Nanobody substitutions against a Bdelloidea cytochrome P450

The nanobody covers a largely hydrophobic, mostly helical surface on a cytochrome P450 from Bdelloidea. Methionines, leucines and phenylalanines line this patch, interrupted by a glutamate and an arginine. The structures are models, so every binding effect below is a prediction, not a measurement.

Target sequence: MVWMLYVLMTNENVLQACREEVDRVLPNGIELTNEHLQDLLVCEAVINETLRLYPPVPFFPRHCIREHMIGTERQMRMPKDAIIFVNSYVLHRRSDMWPRPLEFDYTRWMRDPKTGLKPKLPHPYAYLPFAAGPRSCIGQNFALLETKIMLAMFIQRCNFDLVPGQKIVPEIKITMRPKYGLWANISKRQI

Starting nanobody: QVQLQESGGGLVQAGGSLRLSCTASGRTEDLYLMGWFRQAPGKEREFVATVLVFGSITDYADSVKGRFTISRDNAKNTVYLQMNSLKPEDTAVYYCAARDLLLSLILGGYDYWGQGTQVTVSS

A model of the two together, with the target as the first chain:
Amino acid sequence: MVWMLYVLMTNENVLQACREEVDRVLPNGIELTNEHLQDLLVCEAVINETLRLYPPVPFFPRHCIREHMIGTERQMRMPKDAIIFVNSYVLHRRSDMWPRPLEFDYTRWMRDPKTGLKPKLPHPYAYLPFAAGPRSCIGQNFALLETKIMLAMFIQRCNFDLVPGQKIVPEIKITMRPKYGLWANISKRQI
Amino acid sequence: QVQLQESGGGLVQAGGSLRLSCTASGRTEDLYLMGWFRQAPGKEREFVATVLVFGSITDYADSVKGRFTISRDNAKNTVYLQMNSLKPEDTAVYYCAARDLLLSLILGGYDYWGQGTQVTVSS
Repeated sequence: MVWMLYVLMTNENVLQACREEVDRVLPNGIELTNEHLQDLLVCEAVINETLRLYPPVPFFPRHCIREHMIGTERQMRMPKDAIIFVNSYVLHRRSDMWPRPLEFDYTRWMRDPKTGLKPKLPHPYAYLPFAAGPRSCIGQNFALLETKIMLAMFIQRCNFDLVPGQKIVPEIKITMRPKYGLWANISKRQI
Repeated sequence: QVQLQESGGGLVQAGGSLRLSCTASGRTEDLYLMGWFRQAPGKEREFVATVLVFGSITDYADSVKGRFTISRDNAKNTVYLQMNSLKPEDTAVYYCAARDLLLSLILGGYDYWGQGTQVTVSS
């Protein structure tokens, strides 16, 4: 959540796009309902792009249960009980999988206007925002729906401005957080 | 300030059912998530179930899936936990909790807690 607010405060076009969508889907400050969630497509795209660049779990272990071979070009024997670390931060920045990998571009997640279909990932494992792999069931999607609701409510109800002169630097311990915090001025929107 | 009040606890035989209620009062307009936790004697408090306030979207601990159902009555600012097929290991104090939009950014976790209601499941 904190990184999403950082993105919105440092990318005026992204904030404006989210605000236009929220104001259209929720006109005159009406309350968000379950039926509105499927219409918050820009908000969903912004969440996905934030999670690409700022995954909350950027580095996670996997445990090899049974010995097997892995790899296509260079095969490696993976012993039973080996521990492998997956670096989602790096995976989400691969230039062979992500055009303009360091640029925040929520439009990469938007539906094709001609077909209405969501974009395909370049590989099923190119996007690992929660260390669990691609989202496929409702229980695994709860955190994303929570985040979408929080974002829509923030956009609807608040103005927020970054406090000037901050140094915003990622720090990775168990999770990825701003090293020096993130400071903002928050006020209520006039609806 | 938000206040949470649980009710509906009690003693029940194994296989039985109880329905817990949690009513929120005060400044409730920014609550976006409500849920239930439980704490057995000598154990840490554990997650039970949660519901997003503006929808029917729910999540459950694996130990209660299929037996417990969380729901919300928006008109009464009340969240329910229907507990079916109760087992002795469900014996605990059950706490209602809520997350506020702005406070959850500052504090993390759940911002408001109820006093708790005892559930005892006898064999």

Numbering runs sequentially along each chain, without an antibody numbering scheme. Each variant is built on and compared with the incumbent, the best design so far. Substitutions are always in the nanobody, and target residues are marked as such.

1. Problem: Tyr32 in CDR1 hydrogen-bonds to target Glu146 and lies against Met150 and Met153, while Leu105 in CDR3 meets target Met1, Leu5 and Phe154. What does Tyr32Leu + Leu105Arg do? Solution: It is predicted to impair binding severely, yielding no reliable pose. Losing the ring and placing a charge in a hydrophobic patch could both contribute.

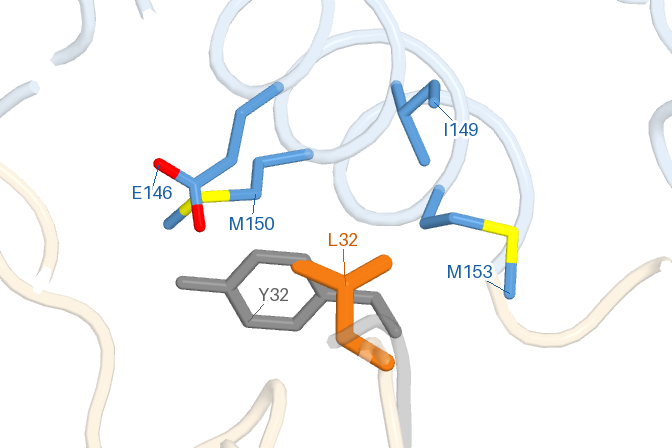
Tyr32Leu near target Glu146, Met150 and Met153, with the old side chain gray, the new one orange and target residues blue. Dashes in these pictures mark polar contacts in a single prediction; some don't hold up in repeat predictions, and the text doesn't count them.

2. Problem: Ile57 in CDR2 rests on target Phe142 and Leu145, and Arg99 in CDR3 forms a salt bridge with target Glu146. How does Tyr32Gln + Ile57Leu + Arg99His fare? Solution: It is predicted to bind far worse, with no dependable placement. Histidine is short and mostly neutral, so it probably cannot sustain the salt bridge, though any of the changes could matter.

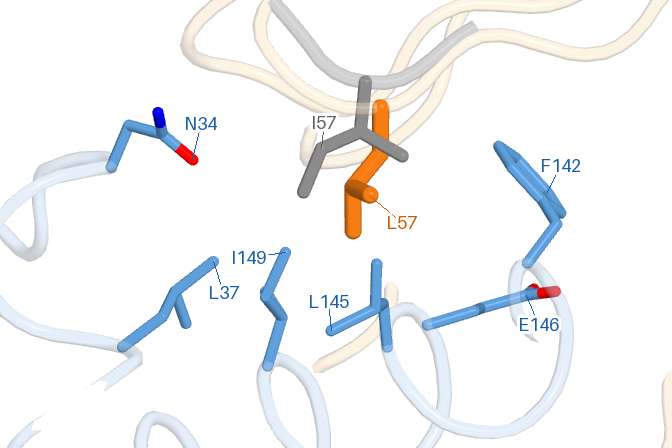
Ile57Leu, overlaid on the incumbent's pose, near target Phe142 and Leu145.

3. Problem: The Glu29 backbone hydrogen-bonds to target Arg157, Leu33 contacts target Phe142, and Leu102 contacts target Phe154. What follows from Glu29Asn + Leu33Val + Leu102Asn? Solution: The predicted effect is strongly negative, and the complex cannot be modeled confidently. Reduced hydrophobic contact is one possible cause.

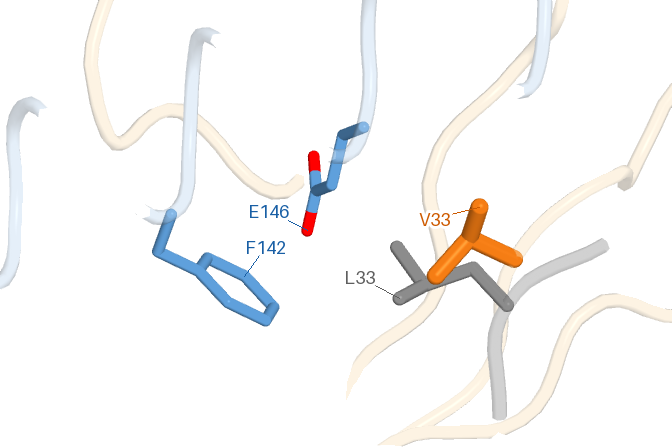
Leu33Val beside target Phe142 and Glu146.

4. Problem: Leu101 in CDR3 sits among target Met150, Met153 and Phe154, close to the surface under Tyr32. What about Glu29Asp + Tyr32Phe + Leu101Phe? Solution: The combination is predicted to be highly damaging. No credible pose emerges, perhaps because a rigid ring at 101 crowds the site.

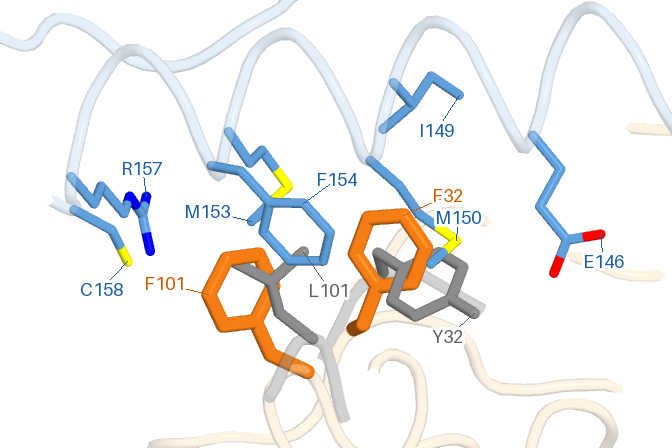
Tyr32Phe + Leu101Phe with target Glu146, Met150, Met153 and Phe154.

5. Problem: Glu29Asp + Ile57Leu + Leu101Phe leaves Tyr32 intact but alters the side chain on target Phe142 and Leu145. How does it compare? Solution: It is predicted to diminish binding sharply, again without a trustworthy pose. Phe101 recurs here, but so do Asp29 and Leu57, so the cause remains unresolved.

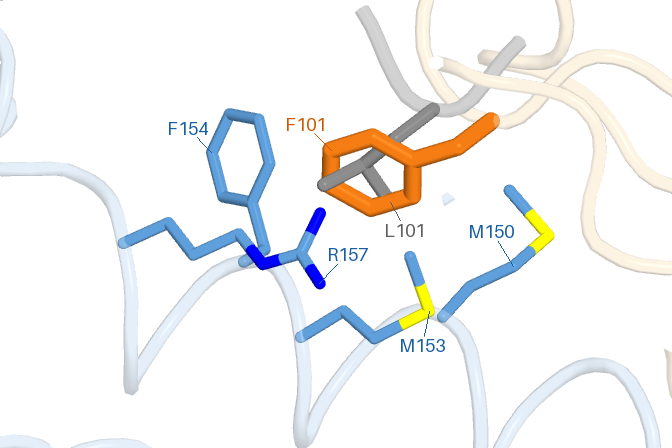
Leu101Phe among target Met150, Met153, Phe154 and Arg157.

6. Problem: Phe54 in CDR2 touches target Leu32, Thr33 and Met153. What happens with Phe54Val + Leu101Val? Solution: The pair is predicted to improve binding and becomes the incumbent. Val54 trades target Met153 for Asn34, Leu37 and Ile149, while Val101 keeps the leucine's partners. Smaller side chains may let the loops settle more closely, although neither substitution is tested alone.

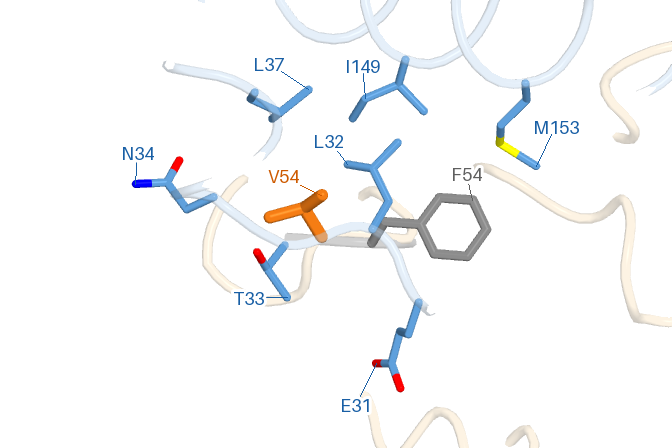
Phe54Val with target Leu32, Thr33, Asn34, Leu37 and Ile149.

7. Problem: Leu33 now contacts target Phe142 and Glu146, Ile57 still meets target Phe142 and Leu145, and Thr58 only grazes target Phe142. What does Leu33Ile + Ile57Leu + Thr58Ile do? Solution: It is predicted to bind much worse and finds no convincing pose. Every variant carrying Leu57 shares this result, hinting that isoleucine's branching matters there.

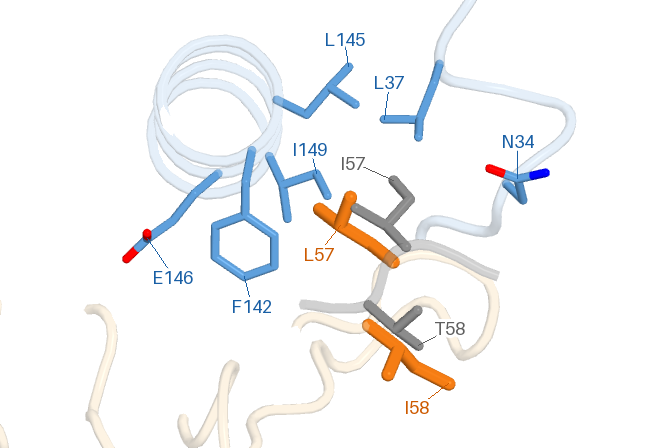
Ile57Leu + Thr58Ile near target Phe142 and Leu145.

8. Problem: Leu52 in CDR2 nestles among target Phe142, Leu145, Glu146 and Ile149, and Leu102 lies on target Phe154. How does Leu52Val + Leu102Ile fare? Solution: The predicted effect is heavily negative, with the placement left uncertain. Valine may be too short to fill the space at 52, and branching at 102 may add strain.

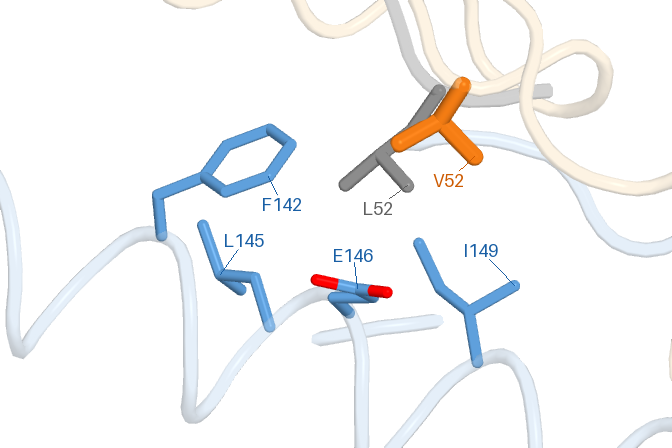
Leu52Val among target Phe142, Leu145, Glu146 and Ile149.

9. Problem: Asp30 in CDR1 forms a salt bridge with target Arg157, and Tyr32 hydrogen-bonds to target Glu146. What is the effect of Asp30Asn + Tyr32Phe? Solution: It is predicted to be tolerated, without displacing the incumbent. Asn30 hydrogen-bonds to target Arg157, and Phe32 keeps the ring's packing. Neither the charge nor the hydroxyl appears essential.

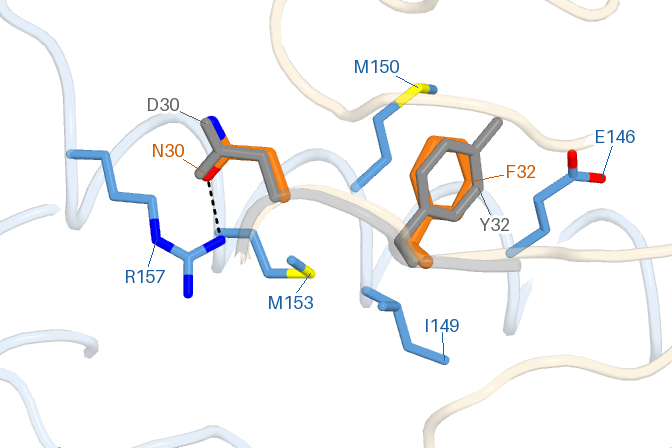
Tyr32Phe + Asp30Asn with target Glu146, Met150, Met153 and Arg157.

10. Problem: Leu31 brushes target Met153, while Leu33 lies against target Phe142 and Glu146. What follows from Leu31Met + Leu33Gly? Solution: Predicted binding is about unchanged, and the incumbent stays. Met31 remains peripheral and Gly33 makes no lasting contact. Tyr32 loses its hydrogen bond and Leu52 loses target Leu145, but Leu105 gains target Met150. Packing at 33 seems dispensable, which leaves the results with valine and isoleucine there unexplained.

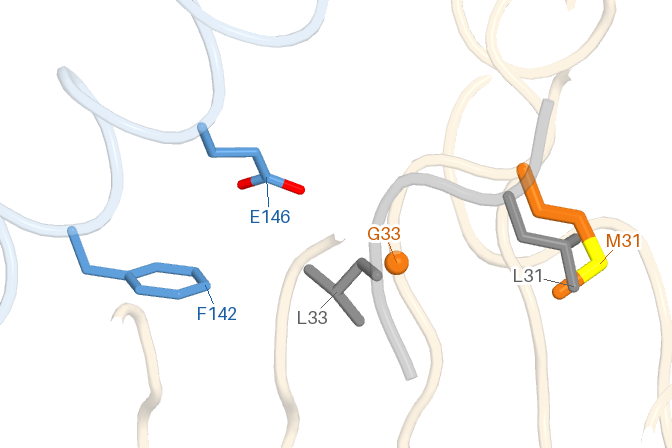
Leu33Gly + Leu31Met, shown with target Phe142 and Glu146.

11. Problem: Ser56 lightly contacts target Asn34, and Val101 sits on target Met150, Met153 and Phe154. What does Ser56Asn + Val101Met do? Solution: It is predicted to impair binding. Asn56 has no consistent partner, and Met101 leaves target Met150 for Arg157. The longer chain may overshoot a site suited to a compact residue.

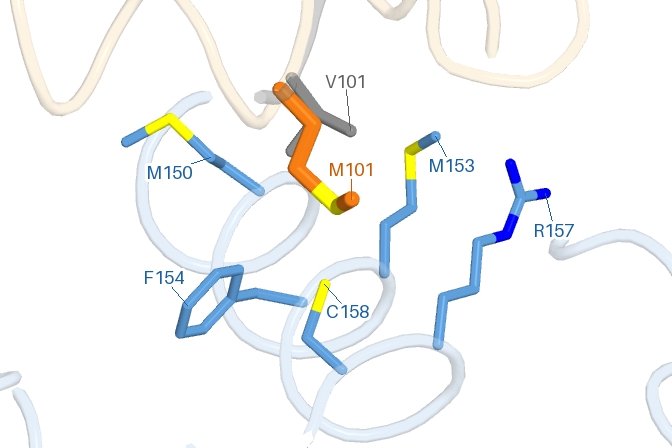
Val101Met with target Met150, Met153, Phe154 and Arg157.

12. Problem: Glu29 binds target Arg157 through its backbone, Arg99 pairs with target Glu146, and Ser104 skims target Met150. How does Glu29Asp + Arg99Lys + Ser104Ala compare? Solution: It is predicted to boost binding, and all three substitutions carry forward. Asp29 and Lys99 preserve the polar links, and Ala104 settles against target Met150, though Leu102 leaves target Phe154. A methyl group plausibly suits methionine better than a hydroxyl does, but the credit cannot be divided.

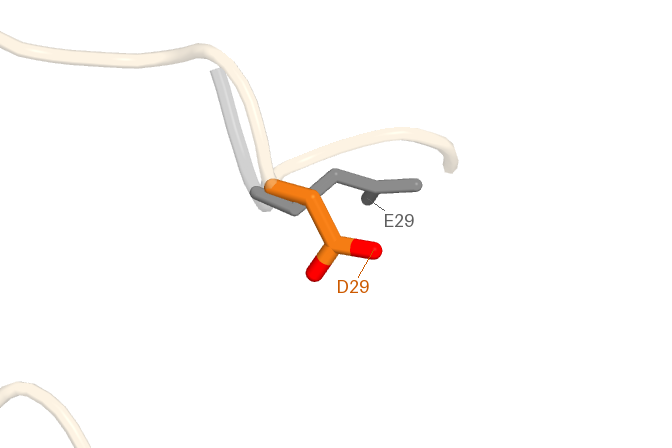
Glu29Asp, with no target residue close enough to be drawn.

13. Problem: Asp30 pairs with target Arg157, Tyr32 spans target Glu146, Met150 and Met153, and Thr58 is at the edge of target Phe142. What about Asp30Asn + Tyr32Leu + Thr58Ser? Solution: This variant is predicted to bind worse. Asn30 hydrogen-bonds as in variant 9 and Ser58 stays marginal, while Leu32 loses the hydrogen bond and exchanges target Met153 for Ile149. Leu102 regains target Phe154, and Val54 loses target Asn34. Since Asn30 is tolerated alongside Phe32, the missing ring is the likeliest cause.

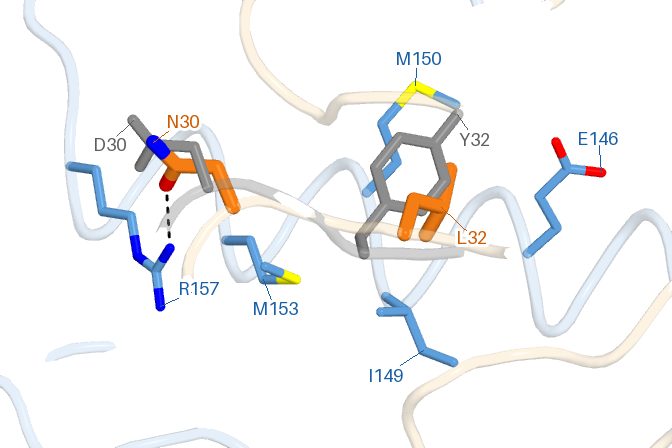
Tyr32Leu + Asp30Asn with target Glu146, Ile149, Met150, Met153 and Arg157.

14. Problem: Asp30 holds its salt bridge, Leu33 touches target Phe142 and Glu146, and Leu105 now touches target Leu5 and Phe154. What does Asp30Ser + Leu33Glu + Leu105Phe do? Solution: It is predicted to be advantageous and becomes the incumbent. Phe105 extends across target Met1, Met4, Leu5, Met150 and Phe154, and Leu102 gains target Arg157. That broader packing may outweigh the apparent costs: Ser30 gives up the salt bridge, Tyr32 loses its hydrogen bond, and Glu33 brings a like charge near target Glu146.

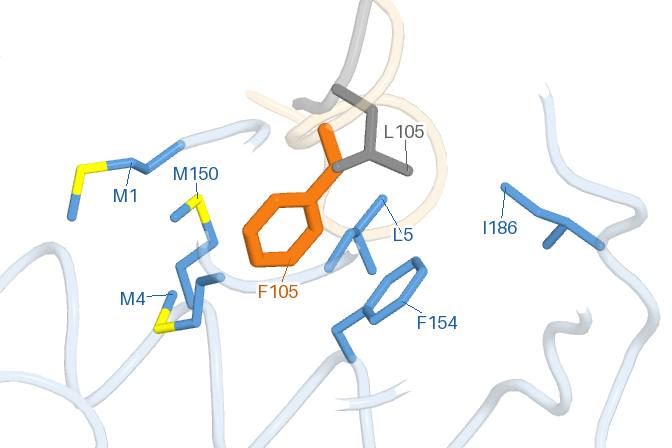
Leu105Phe among target Met1, Met4, Leu5, Met150 and Phe154.

15. Problem: Asp29 binds target Arg157, Tyr32 covers target Glu146, Met150 and Met153, and Val54 lies between the target's Leu32 loop and Ile149. How does Asp29Tyr + Tyr32Val + Val54Met fare? Solution: It is predicted to diminish binding greatly. Tyr29 and Met54 keep their predecessors' partners, Val32 swaps target Glu146 for Ile149, and Leu102 shifts from target Arg157 to Phe154. Removing the ring at 32 is again a plausible explanation.

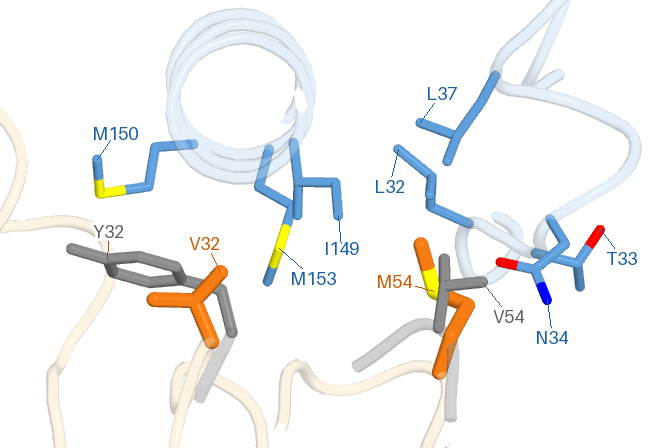
Val54Met + Tyr32Val with target Leu32, Thr33, Ile149, Met150 and Met153.

16. Problem: Leu52 sits between target Phe142, Leu145, Glu146 and Ile149, Phe105 covers the patch around target Met4, and Ile106 has no regular partner. What follows from Leu52Ile + Phe105Leu + Ile106Leu? Solution: The predicted effect is strongly negative. Ile52 loses target Leu145, Leu105 loses target Met4 and Met150, Leu102 loses target Arg157, and Leu106 remains unengaged. Thinner packing at both 52 and 105 probably contributes.

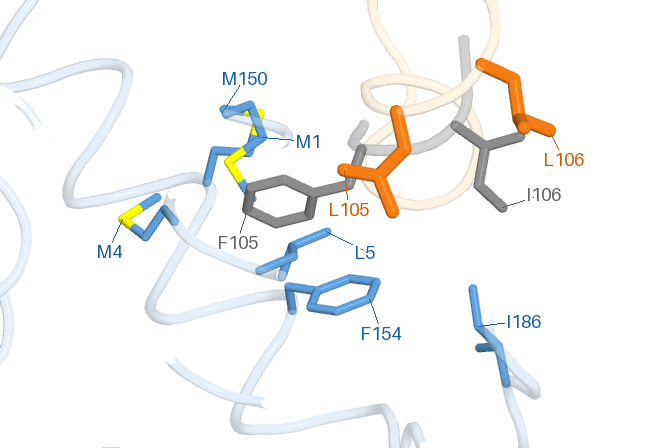
Phe105Leu + Ile106Leu near target Met1, Met4, Leu5, Met150 and Phe154.

17. Problem: Glu33 lies near target Glu146, and Phe105 bridges the target's N-terminus and Phe154. What does Glu33Asp + Phe105Arg do? Solution: It is predicted to be severely damaging, and no reliable pose results. As in variant 1, arginine at 105 would face hydrophobic residues with no acidic partner, though Asp33 may share the blame.

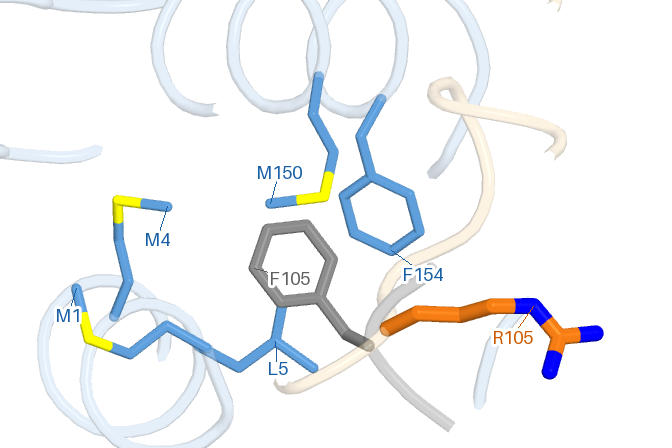
Phe105Arg, overlaid on the incumbent's pose, near target Met1, Met4, Leu5, Met150 and Phe154.

The best design overall is variant 14, carrying Glu29Asp + Asp30Ser + Leu33Glu + Phe54Val + Arg99Lys + Leu101Val + Ser104Ala + Leu105Phe. It is predicted to bind far better than the start, with moderate confidence in the interface. Its model also shows hydrogen bonds from Ser56 to target Asn34 and from framework Asn74 to target Glu31.

Final nanobody: QVQLQESGGGLVQAGGSLRLSCTASGRTDSLYEMGWFRQAPGKEREFVATVLVVGSITDYADSVKGRFTISRDNAKNTVYLQMNSLKPEDTAVYYCAAKDVLLAFILGGYDYWGQGTQVTVSS

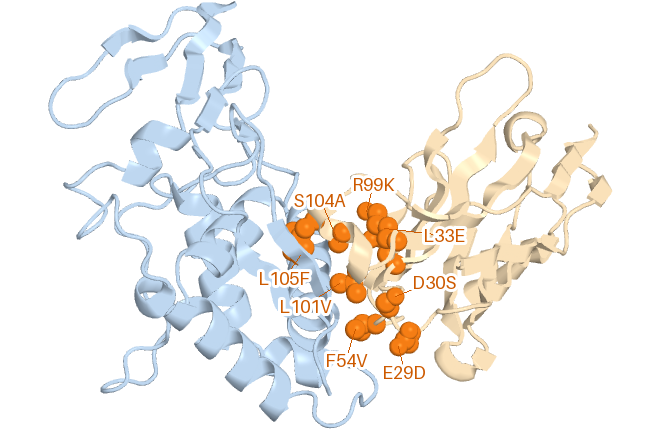
The final complex, with the target pale blue, the nanobody pale orange and side chains that differ from the start as orange spheres.

The predictions favor hydrophobic side chains sized to each part of this surface, though no substitution is tested alone. They favor an aromatic ring at nanobody position 32 over target Met150 and Met153, and phenylalanine at 105 between the target's N-terminus and Phe154. Leu52 and Ile57 suit target Phe142 and Leu145, while compact residues suit positions 54, 101 and 104. A positive charge at 99 pairs with target Glu146, whereas the salt bridge from 30 and the packing from 33 appear optional. They argue against arginine at 105, a nonaromatic residue at 32, a bulkier residue at 101, and even conservative replacements at 52, 57 or 102.